The target is a putative pterin-4-alpha-carbinolamine dehydratase.

Target sequence: MTGLNNEKCEACRRDSPSVTEAEVAELKPQIPDWGLTDENGIPKLNRVFKFKDFQLAMDFTNRLGELAEEQGHHPRLITEWGRVQVTWWTHKIRNLHRNDFVMAAKSDQIFENIPQE

Starting nanobody, numbered sequentially along the chain: EVQLVESGGGLVQPGGSLRLSCAASGFTFGYIYMSWVRQAPGKGLEWVAVISPKGSEIDYVDSVKGRFTISRDNAKKSLYLQMNSLRAEDTAVYYCARVDVIMYDGGEIRIQVRGQGTLVTVSS

Folding the sequences together gives this model.
Amino acid sequence: MTGLNNEKCEACRRDSPSVTEAEVAELKPQIPDWGLTDENGIPKLNRVFKFKDFQLAMDFTNRLGELAEEQGHHPRLITEWGRVQVTWWTHKIRNLHRNDFVMAAKSDQIFENIPQE
Amino acid sequence: EVQLVESGGGLVQPGGSLRLSCAASGFTFGYIYMSWVRQAPGKGLEWVAVISPKGSEIDYVDSVKGRFTISRDNAKKSLYLQMNSLRAEDTAVYYCARVDVIMYDGGEIRIQVRGQGTLVTVSS
């Protein structure tokens, strides 16, 4: 198995099923730093990435934006001095889809490629 | 079925230390951001500390930085708060909580589930 960070997002329809508990149990260990949250009944994946300054936070944000356009799947990004909060969920189904786990894994890879303090 | 049980509170003099514990059950503890929040007498809830599922990301409210340490043990489904250099203003009921919405500039931490709390009294 090549891991989630090498997988492409797949097409998702409004009637596509959300991930099951069994699927989460298989996928979640590949993105261990991401938290499962619930915002007004919508499950989401959240992680806060920390950086030494605003420029690095913006660099990360821009790289995630490029990834989102490439994969056709888009996150919520909140960028502040020294931090970026990234939230993945699938808008069409108002829930989590495998794509969200794929994108979380790719987000982690982008972070690992940015210089640390 | 979700349960969070806090313990370790008590009466302590200023400058003292306490270690709070939280036993969690009924959910997959290692998937969830966890937090300590507190409520001083007659006040609203104040966010104190938050820790990511793996424990790699930690934040504190400014008033406790350098004095309090949040930690977790996912194998034991337990959350901890080591409180050092306690001050009278730290007097509060402390709650272990699952975090619903975290750490964005809107100033919101939404608590999905919390326990019954443990009272910490710092008496000068």

All structures and binding outcomes here were predicted by computation, and none has been measured.

## Round 1: P53E + M103N

Once P53E + M103N was introduced, predicted binding was severely undermined. In the starting design, which served as the first template, P53 in CDR2 lay against target D33, W34 and G35, while the backbone of M103 in CDR3 hydrogen-bonded to target R83. The variant could not be placed reliably, and neither substitution could be blamed alone.

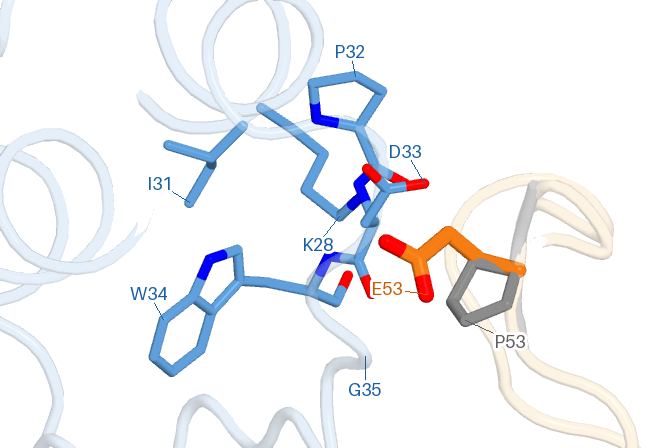
P53E laid onto the earlier design's pose, with the old side chain in gray, the new one in orange and target residues, including D33, W34 and G35, in blue. Here and below, any dashes link polar atoms that lie close in one sampled model; only those that persist from model to model count as bonds in the text.

## Round 2: P53A

P53A was evaluated alone and was predicted to bind far more weakly than the template. Again, no dependable binding mode emerged. Proline's ring probably both fitted against target D33–G35 and held CDR2 in shape.

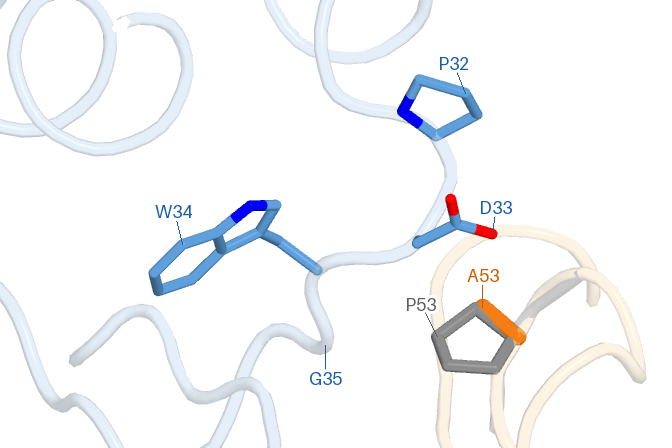
P53A laid onto the earlier design's pose, beside target P32, D33, W34 and G35.

## Round 3: Y31L + S56N

Carrying Y31L + S56N, the nanobody was expected to be a far weaker binder. Y31 in CDR1 had rested on target V24, K28 and L36, and binder S56 had hydrogen-bonded to target D33. The variant's position was too uncertain to show what either replacement did.

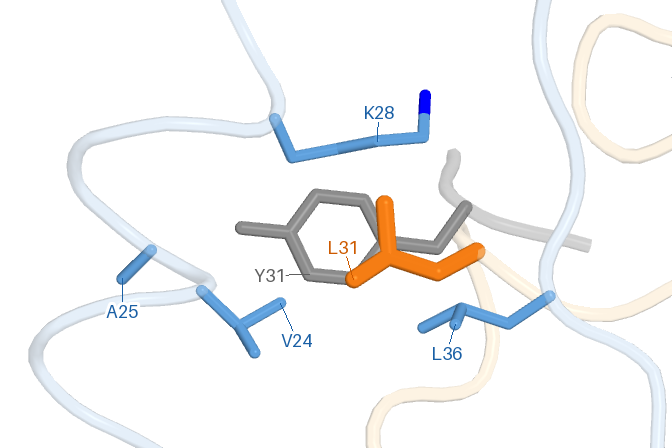
Y31L beside target V24, A25, K28 and L36.

## Round 4: I32L + Y33D

With I32L + Y33D in place, the modelled interaction was greatly weakened. Binder I32 had touched target L36, while binder Y33 had covered target G35 and hydrogen-bonded to the backbone of V48. No trustworthy pose remained. Trading an aromatic ring for a short, charged side chain was the likelier cause, though it was not tested separately.

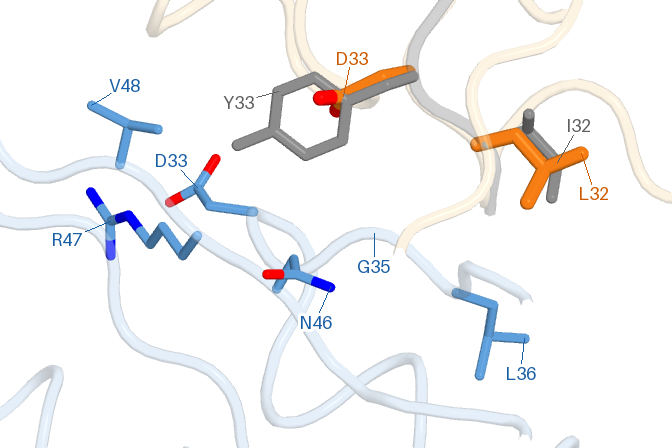
I32L + Y33D laid onto the earlier design's pose, near target G35, L36, R47 and V48.

## Round 5: I102L + M103E

On evaluation, I102L + M103E was predicted to bind about as strongly as the template, which was kept. L102 retained the backbone hydrogen bond to target Q85 and leaned on that residue instead of V48. E103 lost methionine's backbone bond to target R83 and only grazed Q85, suggesting that this bond was dispensable.

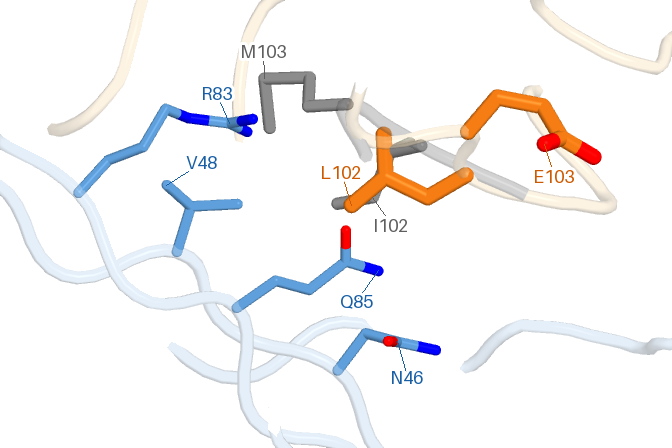
I102L + M103E near target N46, V48, R83 and Q85.

## Round 6: E57D + M103R

Carrying E57D + M103R, the nanobody was a stronger predicted binder and became the template. E57 had formed a salt bridge with target R47; the shorter D57 paired with K50 instead and lay against V48 and K50. R103 gave up methionine's backbone bond but formed a salt bridge with target E80, despite sitting near the like charge of R83. Binder I102 also gained contact with target Q85. Either new charge pair may have helped.

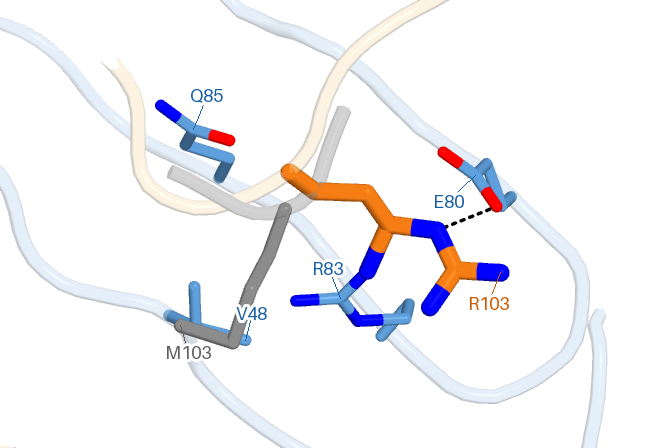
M103R among target V48, E80, R83 and Q85.

## Round 7: K54G

Once K54G was made, the computed interaction was strengthened, and the substitution was carried forward. Lysine had simply rested against target P32, whereas glycine's backbone hydrogen-bonded to both P32 and D33. Binder S52 and P53 also gained contacts with target D33, although binder I32 and D57 lost some packing. Glycine allows backbone angles that other residues resist, which probably let CDR2 settle against this target loop.

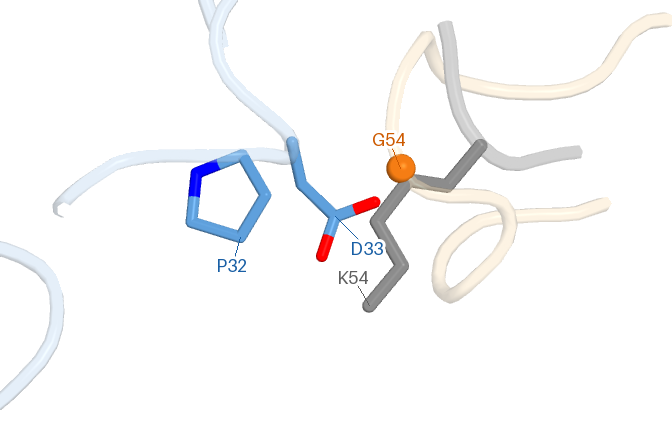
K54G beside target P32 and D33.

## Round 8: S56G + I102L

S56G + I102L was evaluated and roughly matched the template in predicted affinity, so it was not adopted. G56 lost serine's side-chain hydrogen bond to target D33 but kept the backbone one. L102 replaced several glancing contacts with a backbone bond to target Q85. Either both changes mattered little or they offset each other.

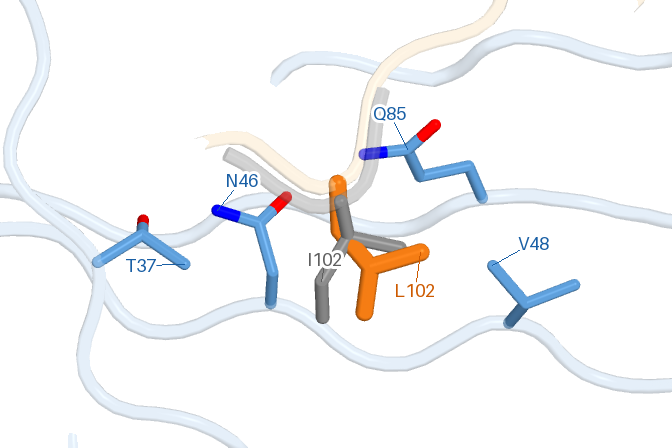
I102L near target T37, N46, V48 and Q85.

## Round 9: Y31A

With Y31A, the nanobody was expected to be a much weaker binder. Alanine kept the backbone hydrogen bond and packing with target L36 but could not reach V24 and K28 on the target's helix. Renewed contact between binder I32 and target L36 did not compensate. Tyrosine's value apparently lay in a large ring spanning helix and strand.

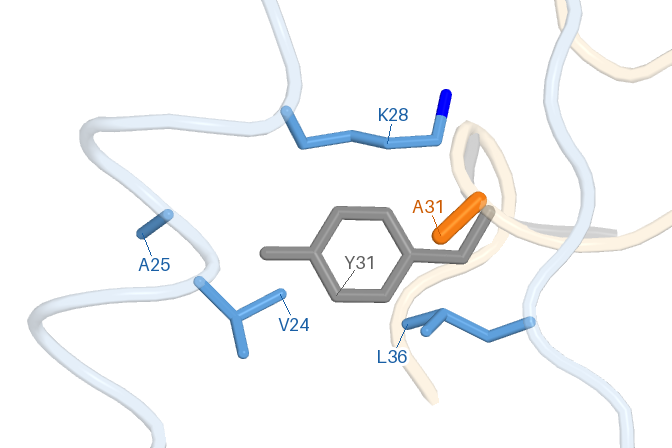
Y31A beside target V24, A25, K28 and L36.

## Round 10: Y31P + G54E

After Y31P + G54E, predicted binding fell sharply, and no reliable pose was found. In the template, Y31 had made a backbone hydrogen bond with target L36, and G54 with target P32 and D33. Proline lacks both tyrosine's reach and a backbone NH, while glutamate is less flexible in its backbone than glycine and would bring negative charge near target D33. Either could have been responsible.

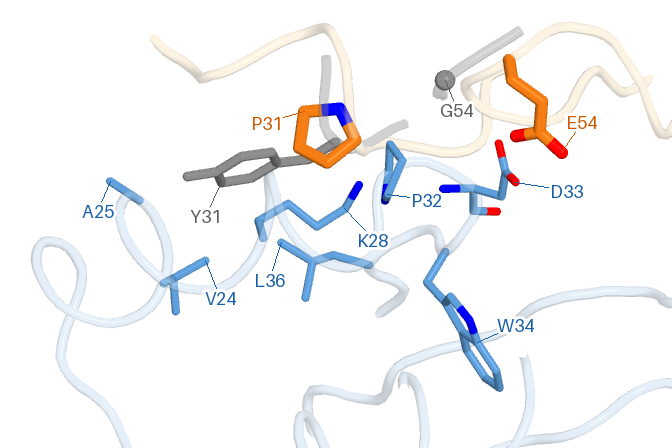
Y31P + G54E with target V24, K28, P32, D33 and L36.

## Round 11: G55W

When evaluated, G55W was predicted to bind far more weakly than the template. Tryptophan kept the backbone bond to target D33, but its neighbours suffered: S52 lost packing against target D33, P53 against target W34, and G54 lost its bond to target P32. The bulky residue seemingly distorted the turn, outweighing contacts gained by binder I32 and D57.

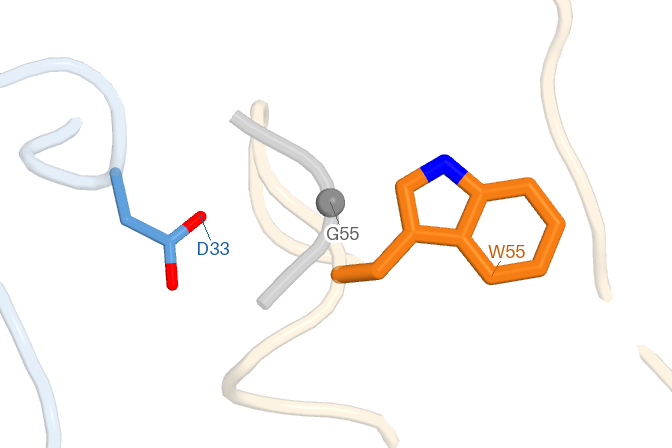
G55W beside target D33.

## Round 12: D57Y + R103H

Bearing D57Y + R103H, the nanobody was a weaker predicted binder. D57, which in this template paired with target R47, gave way to a tyrosine lying against target V48 and K50. H103 made no lasting contact, forfeiting arginine's salt bridge to target E80, and binder D59 lost its bridge to target K50. The loss of charge pairing was a plausible cause.

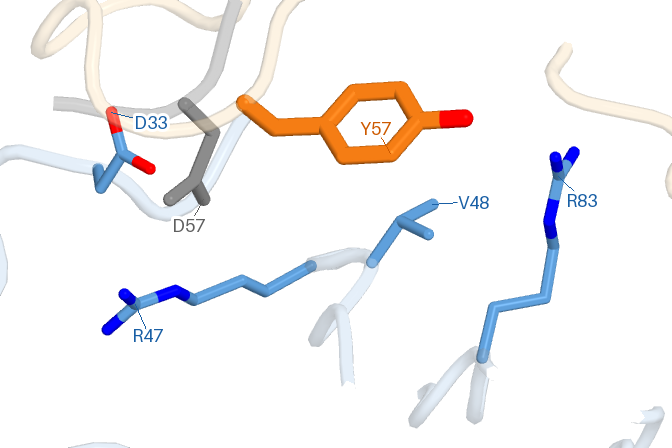
D57Y near target D33, R47, V48 and R83.

## Round 13: R103V + D105G

Once R103V + D105G was introduced, the modelled interaction was essentially preserved, and the template stayed. V103 lost the bridge to target E80 and merely brushed Q85. D105 had made no stable contact, and G105 scarcely reached target E80. Meanwhile, binder I102 engaged target Q85 and binder Y104 met target V48. These gains may have compensated, or arginine may have contributed little.

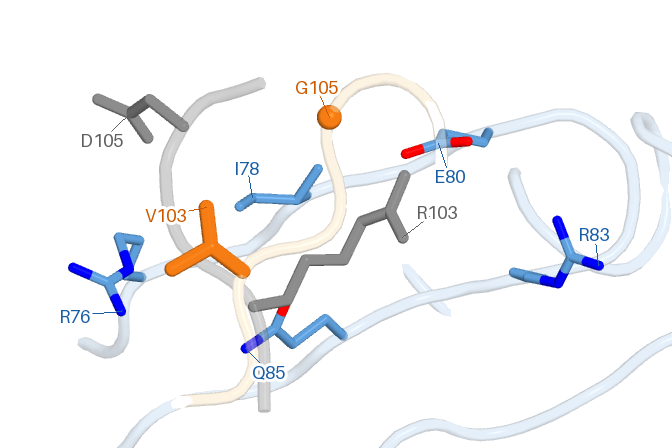
R103V + D105G near target I78, E80, R83 and Q85.

## Round 14: I32F + I58M

I32F + I58M was evaluated and was predicted to bind more strongly, making it the new template. F32, like isoleucine before it, only skimmed target L36. M58 gained a backbone hydrogen bond to target K50, where I58 had no steady contact. In CDR3, D100 and I102 gained backbone bonds to target D38 and Q85, respectively. Contacts of the new side chains did not explain the gain, which may have come from a subtle reseating of the loops.

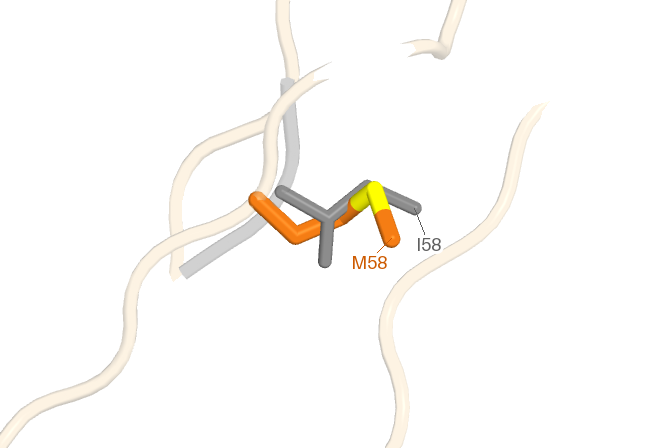
I58M, with no target residue close enough to be drawn.

## Round 15: G30Q + S52H

Carrying G30Q + S52H, the nanobody was expected to be a far weaker binder. Q30 lost glycine's faint contacts with target K28 and P32. H52 still touched target D33 but hydrogen-bonded to its backbone rather than its side chain. The pose shifted: despite some new contacts, binder Y33 lost its bond to target V48, and P53 left target D33 and W34. Histidine may have been too large here, although its effect was not isolated.

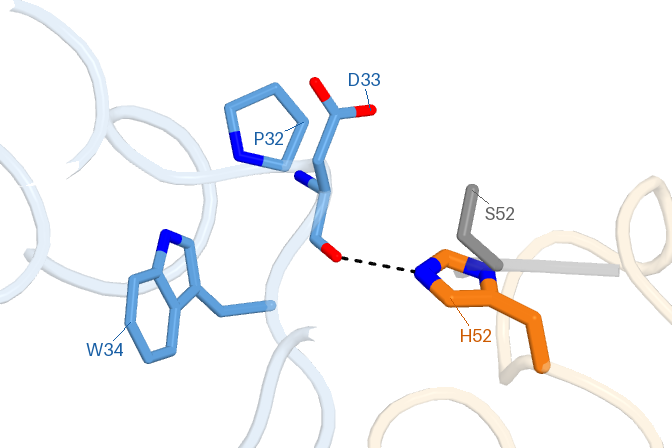
S52H beside target P32, D33 and W34.

## The resulting design

The best design came from round 14 and carried I32F + K54G + E57D + I58M + M103R. It had a confidently modelled interface and was predicted to bind far more strongly than the start.

Final sequence: EVQLVESGGGLVQPGGSLRLSCAASGFTFGYFYMSWVRQAPGKGLEWVAVISPGGSDMDYVDSVKGRFTISRDNAKKSLYLQMNSLRAEDTAVYYCARVDVIRYDGGEIRIQVRGQGTLVTVSS

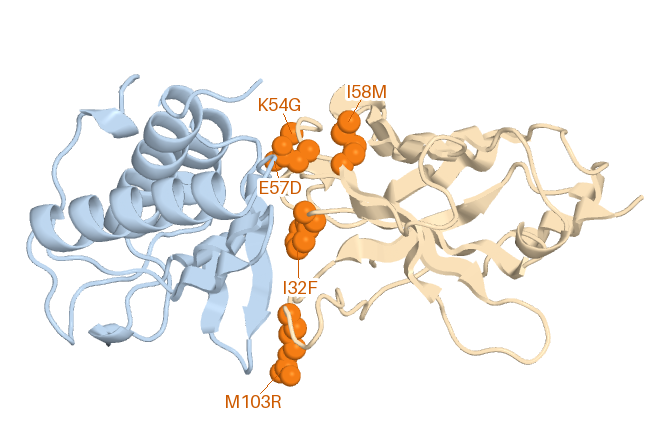
The whole final complex, with the target in pale blue, the binder in pale orange and side chains that differ from the start as orange spheres.

## What the target wants

In CDR1, the predictions favored tyrosine at binder position 31, spanning target V24, K28 and L36, and probably another at 33, over target G35. In CDR2, they favored proline at 53, glycines at 54 and 55, and probably a small serine at 52, forming a compact turn hydrogen-bonded to target P32 and D33. Aspartates at binder positions 57 and 59 complemented the target's basic R47, K50 and R83, and binder F32 and M58 were favored as a pair.

CDR3 contributed backbone bonds from 100 and 102 and packing from I102 and Y104, while 103 appeared to accept quite different side chains. The changes to avoid, by these predictions, were shrinking Y31, replacing P53, crowding the CDR2 turn with bulky residues and, less certainly, giving up the ring at 33 or the negative charge at 57.